# Binder substitutions against a formaldehyde-activating enzyme domain

The target is a formaldehyde-activating enzyme domain-containing protein from the Terrabacteria group.

Target sequence: MDGRIGEAWSGTVPDGSHINLVMARRGSPTAASIVGALASPRPGHVPFLAVVEPGVLVRPITLVVNKVTLGHEPLDSITWGAAQLGISQGVLDAVADSLIDPAEAGALVLLVAVWVDPGATDETAVRKANRAATRAAIEDALTDRDANYVRGIAGRREHANNGYYKGE

Starting binder sequence: MDEFEEVLDFLDEYVTQTLPSHKGVNLGVSAKEEFTEEDYKKAEKVFKILKNAHKEKYGDNTSSEFSKDDLFIKISLFDKDGNVVAEFKQVVR

Folding the sequences together gives this model.
């Protein structure tokens, strides 16, 4: 398997966040695609690296891309400050909890696509939401999606739903 | 060796402090006291990789810049209008 994907929501309106996450082993085609994103910036969507503190990158190396187009305060500062810090803490929580083996962290790379609620104002709440969502998204990415899992999902097709669908 | 492994090795060797702005500039702080000739060679190789990927993605109308001196190494990517869309700068401590 070339890479693993996960996702999670955390927090409450207006300070919630959603994380999409890709985990890849260095040397894989997926890892190459993640690193290539550094060369593919778009206005308001420039990738950045998560740090634990100034001068110390998170390990696994984590590339963050924002989903909501940036360009205005307070969302810019909340995303670059609070959300980045939360993502860093969530990755390191996964290492501390042995979801990511510390001995393997240098062989992995993460891409985190973060949605920060555009109405967010509480930096502490946004940090905590991103911490929780990032850790959960890593755990989700590590979920075994074998044939039994696929059969289980297919068995639920008559009850498929989403928050926008109002039909029967 | 995958050319993007060279980018990852460069990132591993240079500690980056992320101080982004609304214009998307990423600033980094090198863990090194000074840049060696090998550091400049690695950075230039990484620049060529990023430059080629940027051009391949967005076409020949884009541009890029590699600058260096004894205090910093900087890679800049520009859109078709000449606006900076990404900047990776490492500064000696």
């Amino acid at each position: 398997m070339d890479g693993r994907i996960g996702e999670a929501w955390s927090g409450t309106v207006p300070d919630g966040s959603h994380i999409n996450l890709v985990m890849a082993r260095r040397g894989s085609p997926t890892a190459a695609s993640i690193v290539g994103a550094l060369a593919s910036p778009r206005p308001g969507h420039v990738p950045f690296l998560a740090v634990v503190e100034p001068g110390v990158l998170v390990r696994p190396i984590t590339l963050v891309v924002n989903k909501v187009t940036l360009g205005h305060e307070p969302l810019d500062s909340i995303t670059w400050g609070a959300a980045q810090l939360g993502i860093s803490q969530g990755v390191l929580d996964a290492v501390a909890d042995s979801l990511i083996d510390p001995a393997e962290a240098g062989a992995l790379v993460l891409l985190v696509a973060v949605w920060v609620d555009p109405g967010a104002t509480d930096e502490t709440a946004v940090r905590k939401a991103n911490r929780a969502a990032t850790r959960a998204a890593i755990e989700d990415a590590l979920t075994d999606r074998d044939a039994n899992y696929v059969r289980g999902i297919a068995g639920r097709r008559e009850h498929a739903n989403n928050g926008y669908y109002k039909g029967e | 060796m995958d050319e993007f492994e060279e980018v990852l090795d460069f990132l591993d060797e240079y500690v980056t402090q992320t101080l982004p702005s609304h214009k998307g500039v990423n600033l980094g702080v090198s863990a090194k006291e000074e840049f060696t000739e090998e550091d400049y060679k690695k950075a230039e190789k990484v620049f060529k990789i990023l430059k080629n990927a940027h051009k391949e993605k967005y076409g020949d109308n884009t541009s890029s810049e590699f600058s260096k001196d004894d205090l910093f190494i900087k890679i800049s990517l520009f859109d078709k209008d000449g606006n900076v869309v990404a900047e990776f700068k490492q500064v000696v401590r």

All structures and binding effects here come from computation, not measurement.

## Mutant 1: V7->S

Does the binder gain or lose affinity with V7->S, compared with the reference (the best design so far, initially the starting binder)?

Prediction: It loses a great deal of affinity. V7, in the binder's first helix, rests against target V35. With serine, no binding pose can be modelled reliably, which suggests that a small polar group is a poor match for this hydrophobic spot.

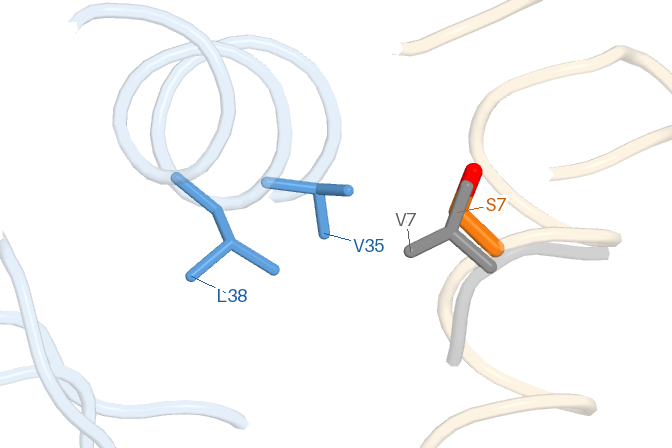
V7->S beside target V35 and L38, with the old side chain gray, the new one orange and target residues blue. Throughout, dashed lines are the polar contacts of just the one model drawn; the text goes by what most predictions agree on, which may be fewer bonds.

## Mutant 2: G24->R

After G24->R, does binding to the target go down?

Prediction: Yes, it goes down. G24, in the binder's second strand, only grazes target V46, and the arginine mutant has no dependable pose. There may be too little room for a long side chain, or the backbone may need glycine's flexibility.

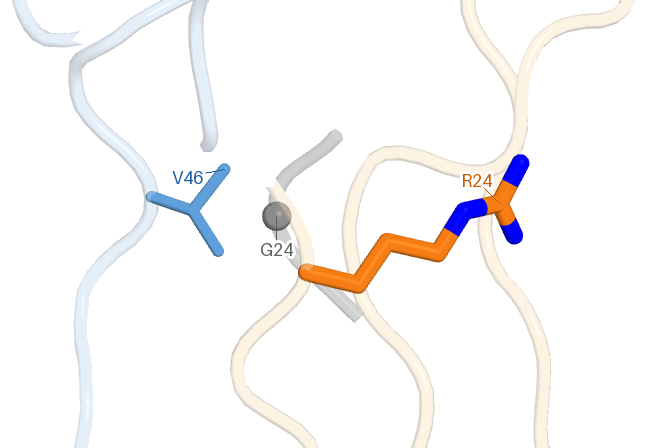
G24->R beside target V46.

## Mutant 3: F4->Y

Does F4->Y hurt binding?

Prediction: No, binding is essentially unchanged. Either ring, projecting from the binder's first helix, lies against target A32, V35 and G36, so the added hydroxyl seems to matter little. The starting binder remains the reference.

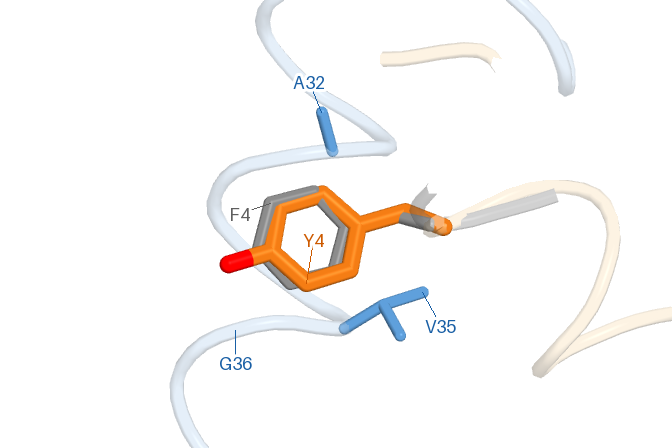
F4->Y with target A32, V35 and G36.

## Mutant 4: K23->N

What consequence does K23->N have for binding?

Prediction: Binding becomes much stronger, and this mutant becomes the reference. Neither residue at this loop position makes lasting contact with the target, so direct contacts do not explain the gain.

Elsewhere, binder L11, H22 and V25 now reach target I61, L70 and P41, respectively. Binder Y58 loses its hydrogen bonds to the target backbone, and binder L77 leaves target A39. Asparagine may favor a loop shape that seats its neighbors better.

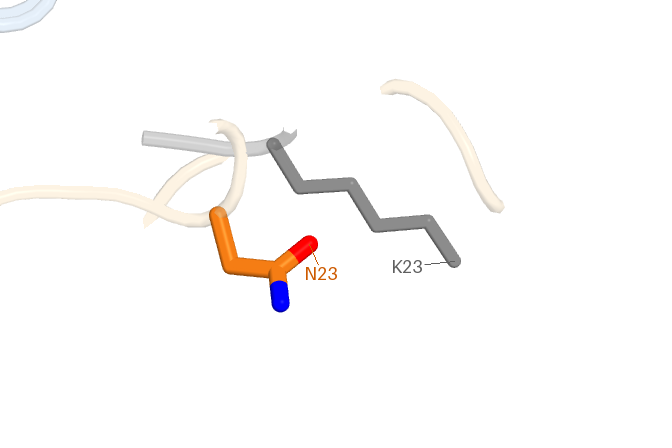
K23->N, with no target residue near enough to draw.

## Mutant 5: T16->V

Is T16->V positive, negative or null for affinity?

Prediction: Positive, most likely, and V16 joins N23 in the reference. In the binder's first strand, T16 lies against target G55 and shares a backbone hydrogen bond with it, whereas valine only brushes target G55 and L57.

Valine keeps threonine's branched shape but replaces its hydroxyl with a methyl. The benefit may be indirect, since binder L8 gains hydrophobic contact with target I61, and binder L11 with target L57, although some other contacts lapse.

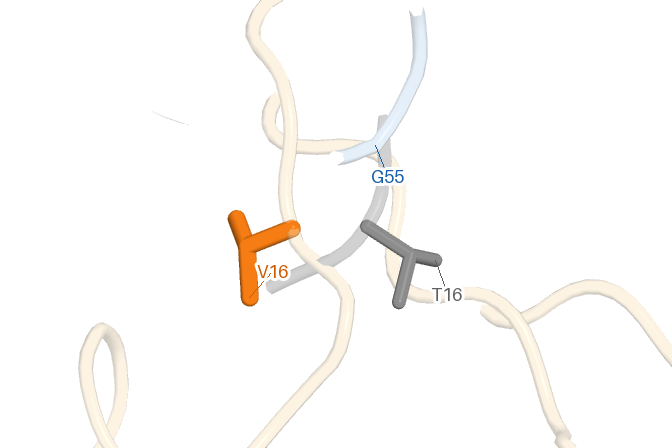
T16->V beside target G55.

## Mutant 6: V15->G and P20->N

Does the mutant carrying V15->G and P20->N gain or lose affinity against the reference?

Prediction: Neither; affinity is conserved, and the pair is not kept. Both positions lie in binder loops. Glycine gives up most of valine's contact with target G55, while asparagine takes over proline's place against target W80. Neither original side chain appears essential, though opposing effects could cancel.

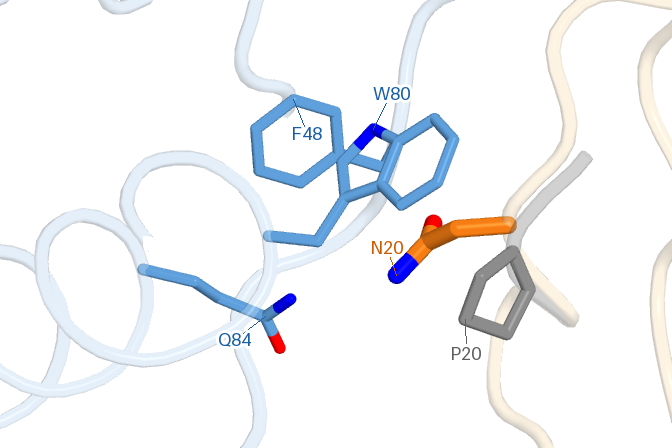
P20->N with target F48, W80 and Q84.

## Mutant 7: K57->R and L71->E

After K57->R and L71->E, does binding drop?

Prediction: Yes, it drops. At position 57, in the binder's second helix, lysine and arginine both just skim target S40. L71, in the binder's third strand, leans on target R42 and P43, but glutamate holds neither, despite the positive charge on that arginine. Lost nonpolar packing is a plausible cause, but the substitutions are not tested separately.

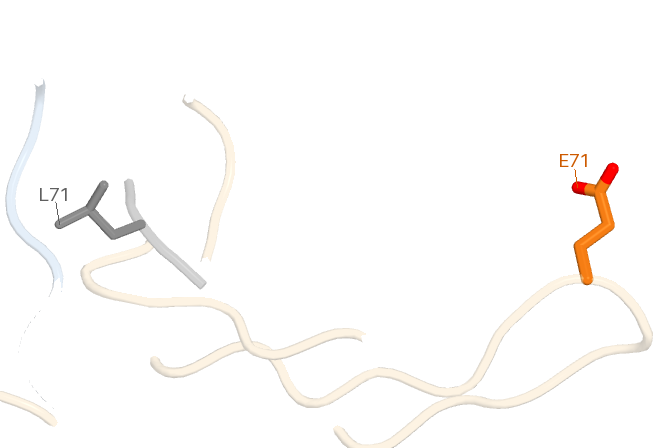
L71->E, with the old binder laid onto the new pose and no target residue near enough to draw.

## Mutant 8: H22->K

Does H22->K harm binding?

Prediction: No, binding is about the same, and the reference stands. Binder loop residue H22 touches target L70, G71, D76 and W80 and forms a hydrogen bond to the aspartate. Lysine retains only the contact with target W80, so histidine's wider network appears dispensable.

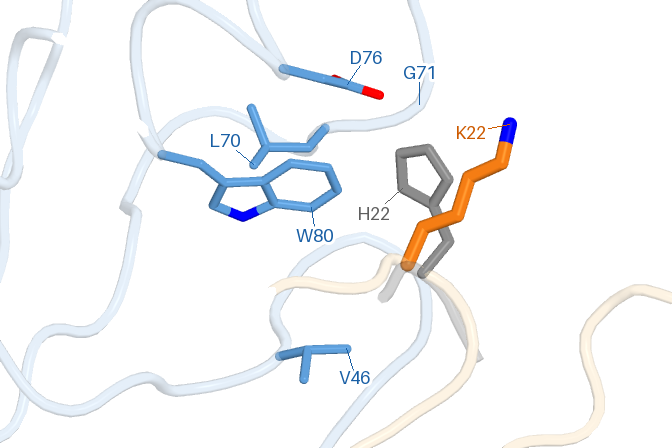
H22->K with target V46, L70, G71, D76 and W80.

## Mutant 9: G24->W

What does G24->W do to binding?

Prediction: Binding becomes weaker. Glycine lightly touches target P41 and V46, and tryptophan, for all its size, merely grazes the latter. Binder Q17 and T18 also lose their hydrogen bonds to the backbone of target G55 and L49. As with arginine, a bulky replacement seems to disturb the fit.

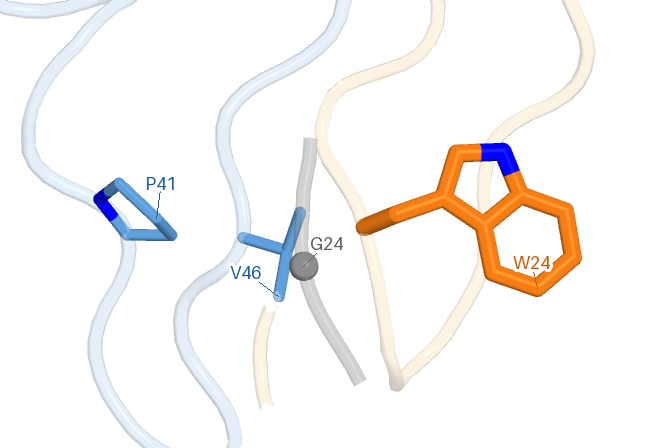
G24->W beside target P41 and V46.

## Mutant 10: V7->A and V92->D

Are V7->A and V92->D together positive, negative or null for affinity?

Prediction: Negative, most likely. Alanine scarcely reaches target V35, against which valine fits, and binder F4, L8 and L11 each lose a contact, though others form along the helix. Position 92, in the binder's fourth strand, has no stable target contact either way. The earlier serine result points toward position 7, but the new aspartate could also contribute.

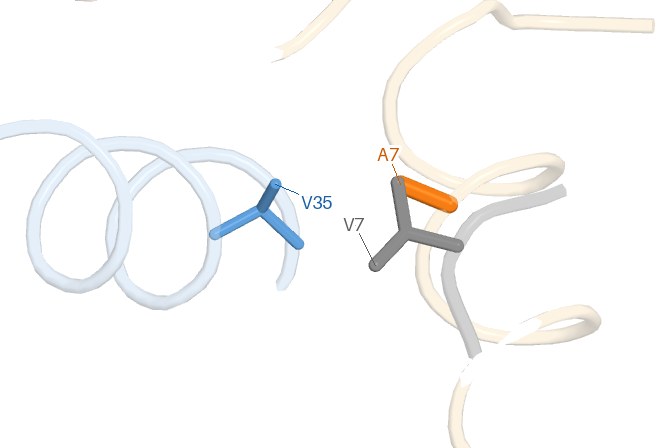
V7->A beside target V35.

## Mutant 11: V15->N and H54->F

Does the binder gain or lose affinity with V15->N and H54->F?

Prediction: It gains affinity, and both substitutions enter the reference. Asparagine sits against target G55 as valine does. In the binder's second helix, phenylalanine gives up histidine's hydrogen bond to the backbone of target A39, but still touches that residue and also reaches target P41.

A nonpolar ring plausibly suits this alanine and proline surface, although neither substitution can be credited alone. Backbone hydrogen bonds also form from binder V16 to target G55 and from binder H22 to target G44.

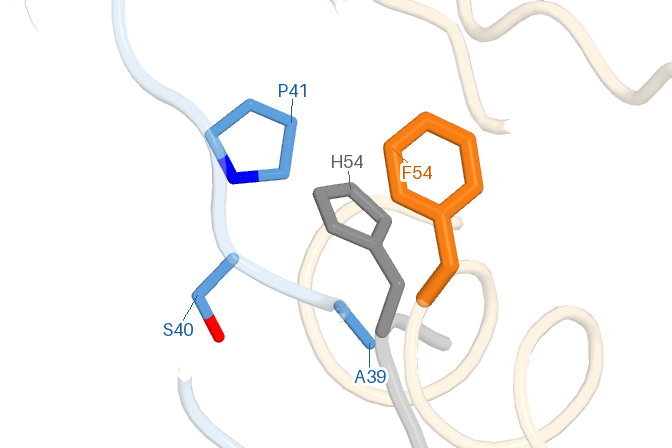
H54->F with target A39, S40 and P41.

## Mutant 12: D12->Q and H22->V

After D12->Q and H22->V, does binding go down?

Prediction: No, it stays level, and the pair is not kept. D12, in the binder's first helix, forms salt bridges with target R26 and R59. Glutamine trades these for hydrogen bonds and adds contact with target I61. Binder V22 loses target G71 and D76 but retains target L70, W80 and the backbone hydrogen bond with target G44, again suggesting a tolerant position.

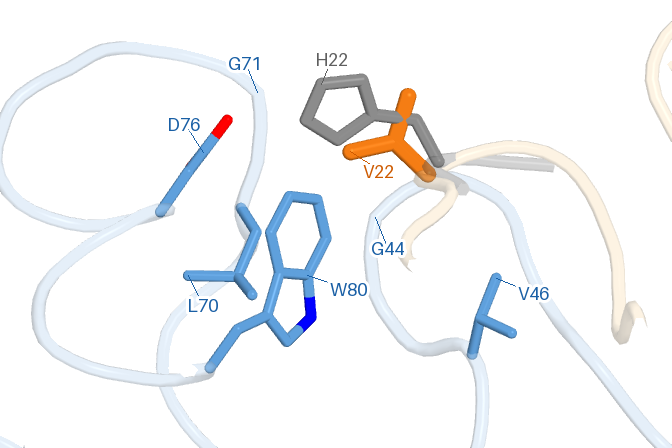
H22->V with target G44, V46, L70, G71, D76 and W80.

## Mutant 13: D12->E and V16->A

Do D12->E and V16->A hurt binding?

Prediction: No, binding is essentially unchanged, so the reference stands. The longer glutamate keeps the salt bridge to target R26 but holds target R59 through a backbone hydrogen bond instead. Binder A16 loses the backbone bond with target G55 and only brushes target L49 and L57. A new hydrogen bond from binder N15 to target G55 may compensate.

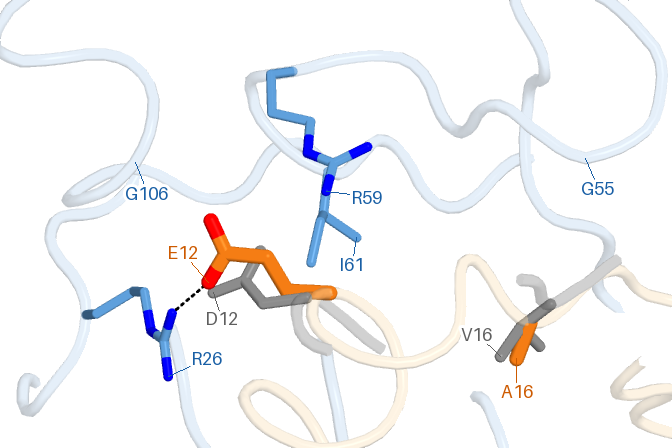
D12->E and V16->A with target R26, G55, R59, I61 and G106.

## Mutant 14: D12->Q

What consequence does D12->Q alone have for binding?

Prediction: Essentially none, and the reference keeps aspartate. Binder Q12 again replaces the salt bridges with a hydrogen bond to target R26, a backbone hydrogen bond to target R59, and packing against target R59 and I61. A negative charge here thus appears optional.

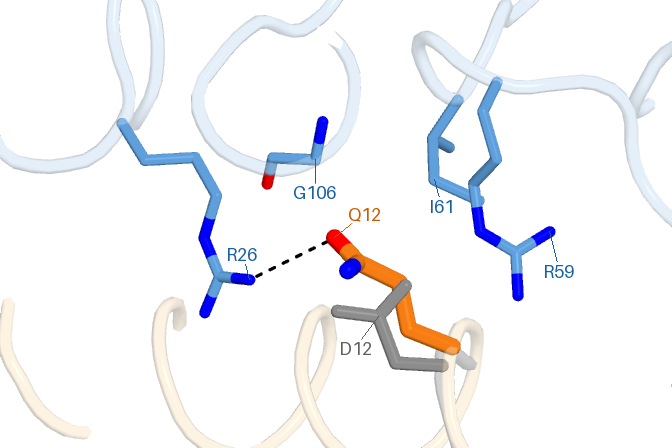
D12->Q with target R26, R59, I61 and G106.

## Mutant 15: V16->R

Is V16->R positive, negative or null for affinity?

Prediction: Strongly negative, most likely. Arginine lies against target G55 without valine's backbone hydrogen bond. Binder L11 also parts from target L57 and I61, and binder Q17 from target P54. Since the alanine mutant loses the same bond without penalty, arginine's bulk or charge beside a hydrophobic patch is the likelier problem.

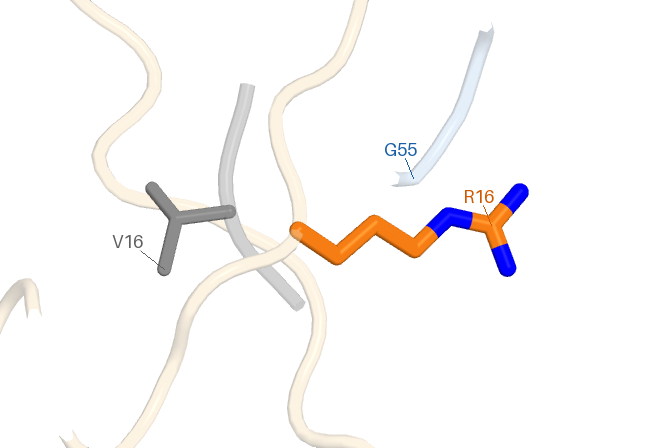
V16->R beside target G55.

## Mutant 16: K57->I and L71->I

Does the mutant carrying K57->I and L71->I gain or lose affinity?

Prediction: Neither; affinity is conserved, and the reference is unchanged. Binder I57 meets target S40 as lysine does, while binder I71 keeps target P43 but lets go of target R42. A hydrophobic side chain against the proline may be enough.

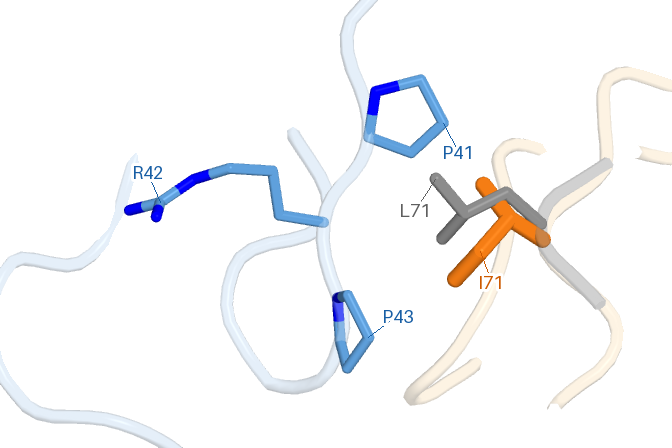
L71->I with target P41, R42 and P43.

## Mutant 17: T18->V

After T18->V, does binding fall?

Prediction: No, it stays level, and threonine is retained. T18, in the binder's first strand, nestles against target F48 and L49 and forms a hydrogen bond to the latter's backbone. The similarly shaped valine keeps the packing without the bond, so the hydroxyl seems unnecessary.

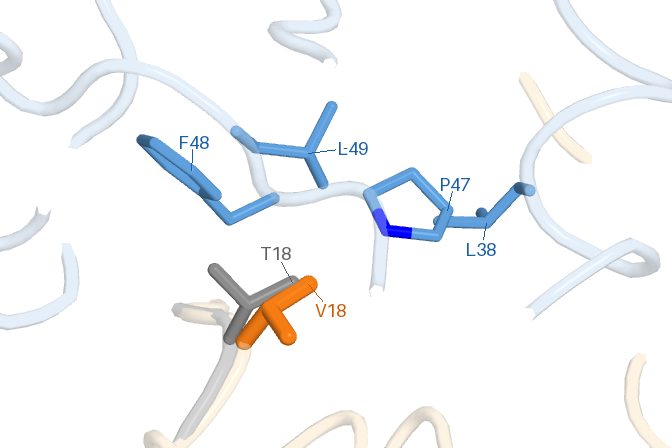
T18->V with target L38, P47, F48 and L49.

## Mutant 18: T18->A and L71->D

Do T18->A and L71->D hurt binding?

Prediction: Yes, they hurt it severely. Alanine still touches target F48 and L49, with a smaller side chain and no hydrogen bond. Aspartate abandons leucine's contacts with target R42 and P43, and binder H22 loses its backbone bond with target G44. This echoes the glutamate mutant at binder position 71, but either substitution, or both, could be responsible.

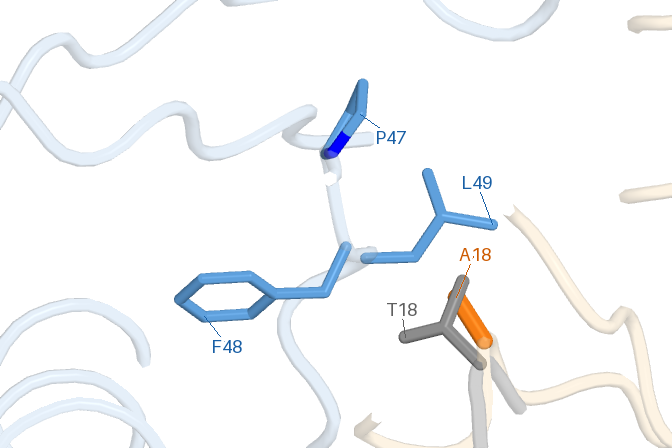
T18->A with target P47, F48 and L49.

## The best design

Mutant 11 ranks best, carrying V15->N, T16->V, K23->N and H54->F. It is predicted to bind far better than the starting binder, with a confidently modelled interface.

Final binder sequence: MDEFEEVLDFLDEYNVQTLPSHNGVNLGVSAKEEFTEEDYKKAEKVFKILKNAFKEKYGDNTSSEFSKDDLFIKISLFDKDGNVVAEFKQVVR

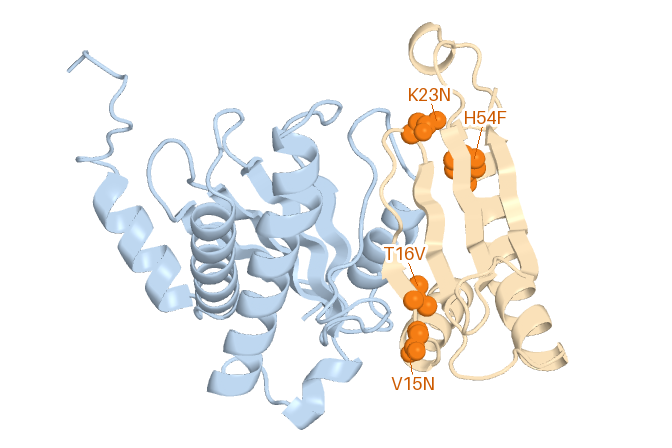
The whole final complex, with the target pale blue, the binder pale orange and side chains that differ from the start as orange spheres.

## What this target wants from a binder

The predictions favor a hydrophobic face on the binder's first helix, where F4, V7, L8 and L11 cover a target surface that includes V35, L49, L57 and I61. Binder position 4 also accepts tyrosine. Alongside, binder E5, D9 and D12 pair with target R26, although glutamine serves equally well at position 12.

In the binder's first strand, they favor a compact nonpolar residue at 16, near target G55, and threonine or valine at 18, against target F48 and L49. Further along the binder, asparagine at 23 gives the largest predicted gain without a steady contact of its own, and glycine is preferred at 24, while 22 tolerates quite different side chains.

Against the target stretch from A39 to P43, the favored binder has phenylalanine at 54, tested only together with asparagine at 15, and leucine or isoleucine at 71.

The predictions argue against shrinking binder V7 or making it polar, against arginine at 16, and against bulky residues at 24. Acidic residues at binder position 71 also look unfavorable, though that evidence comes only from paired substitutions.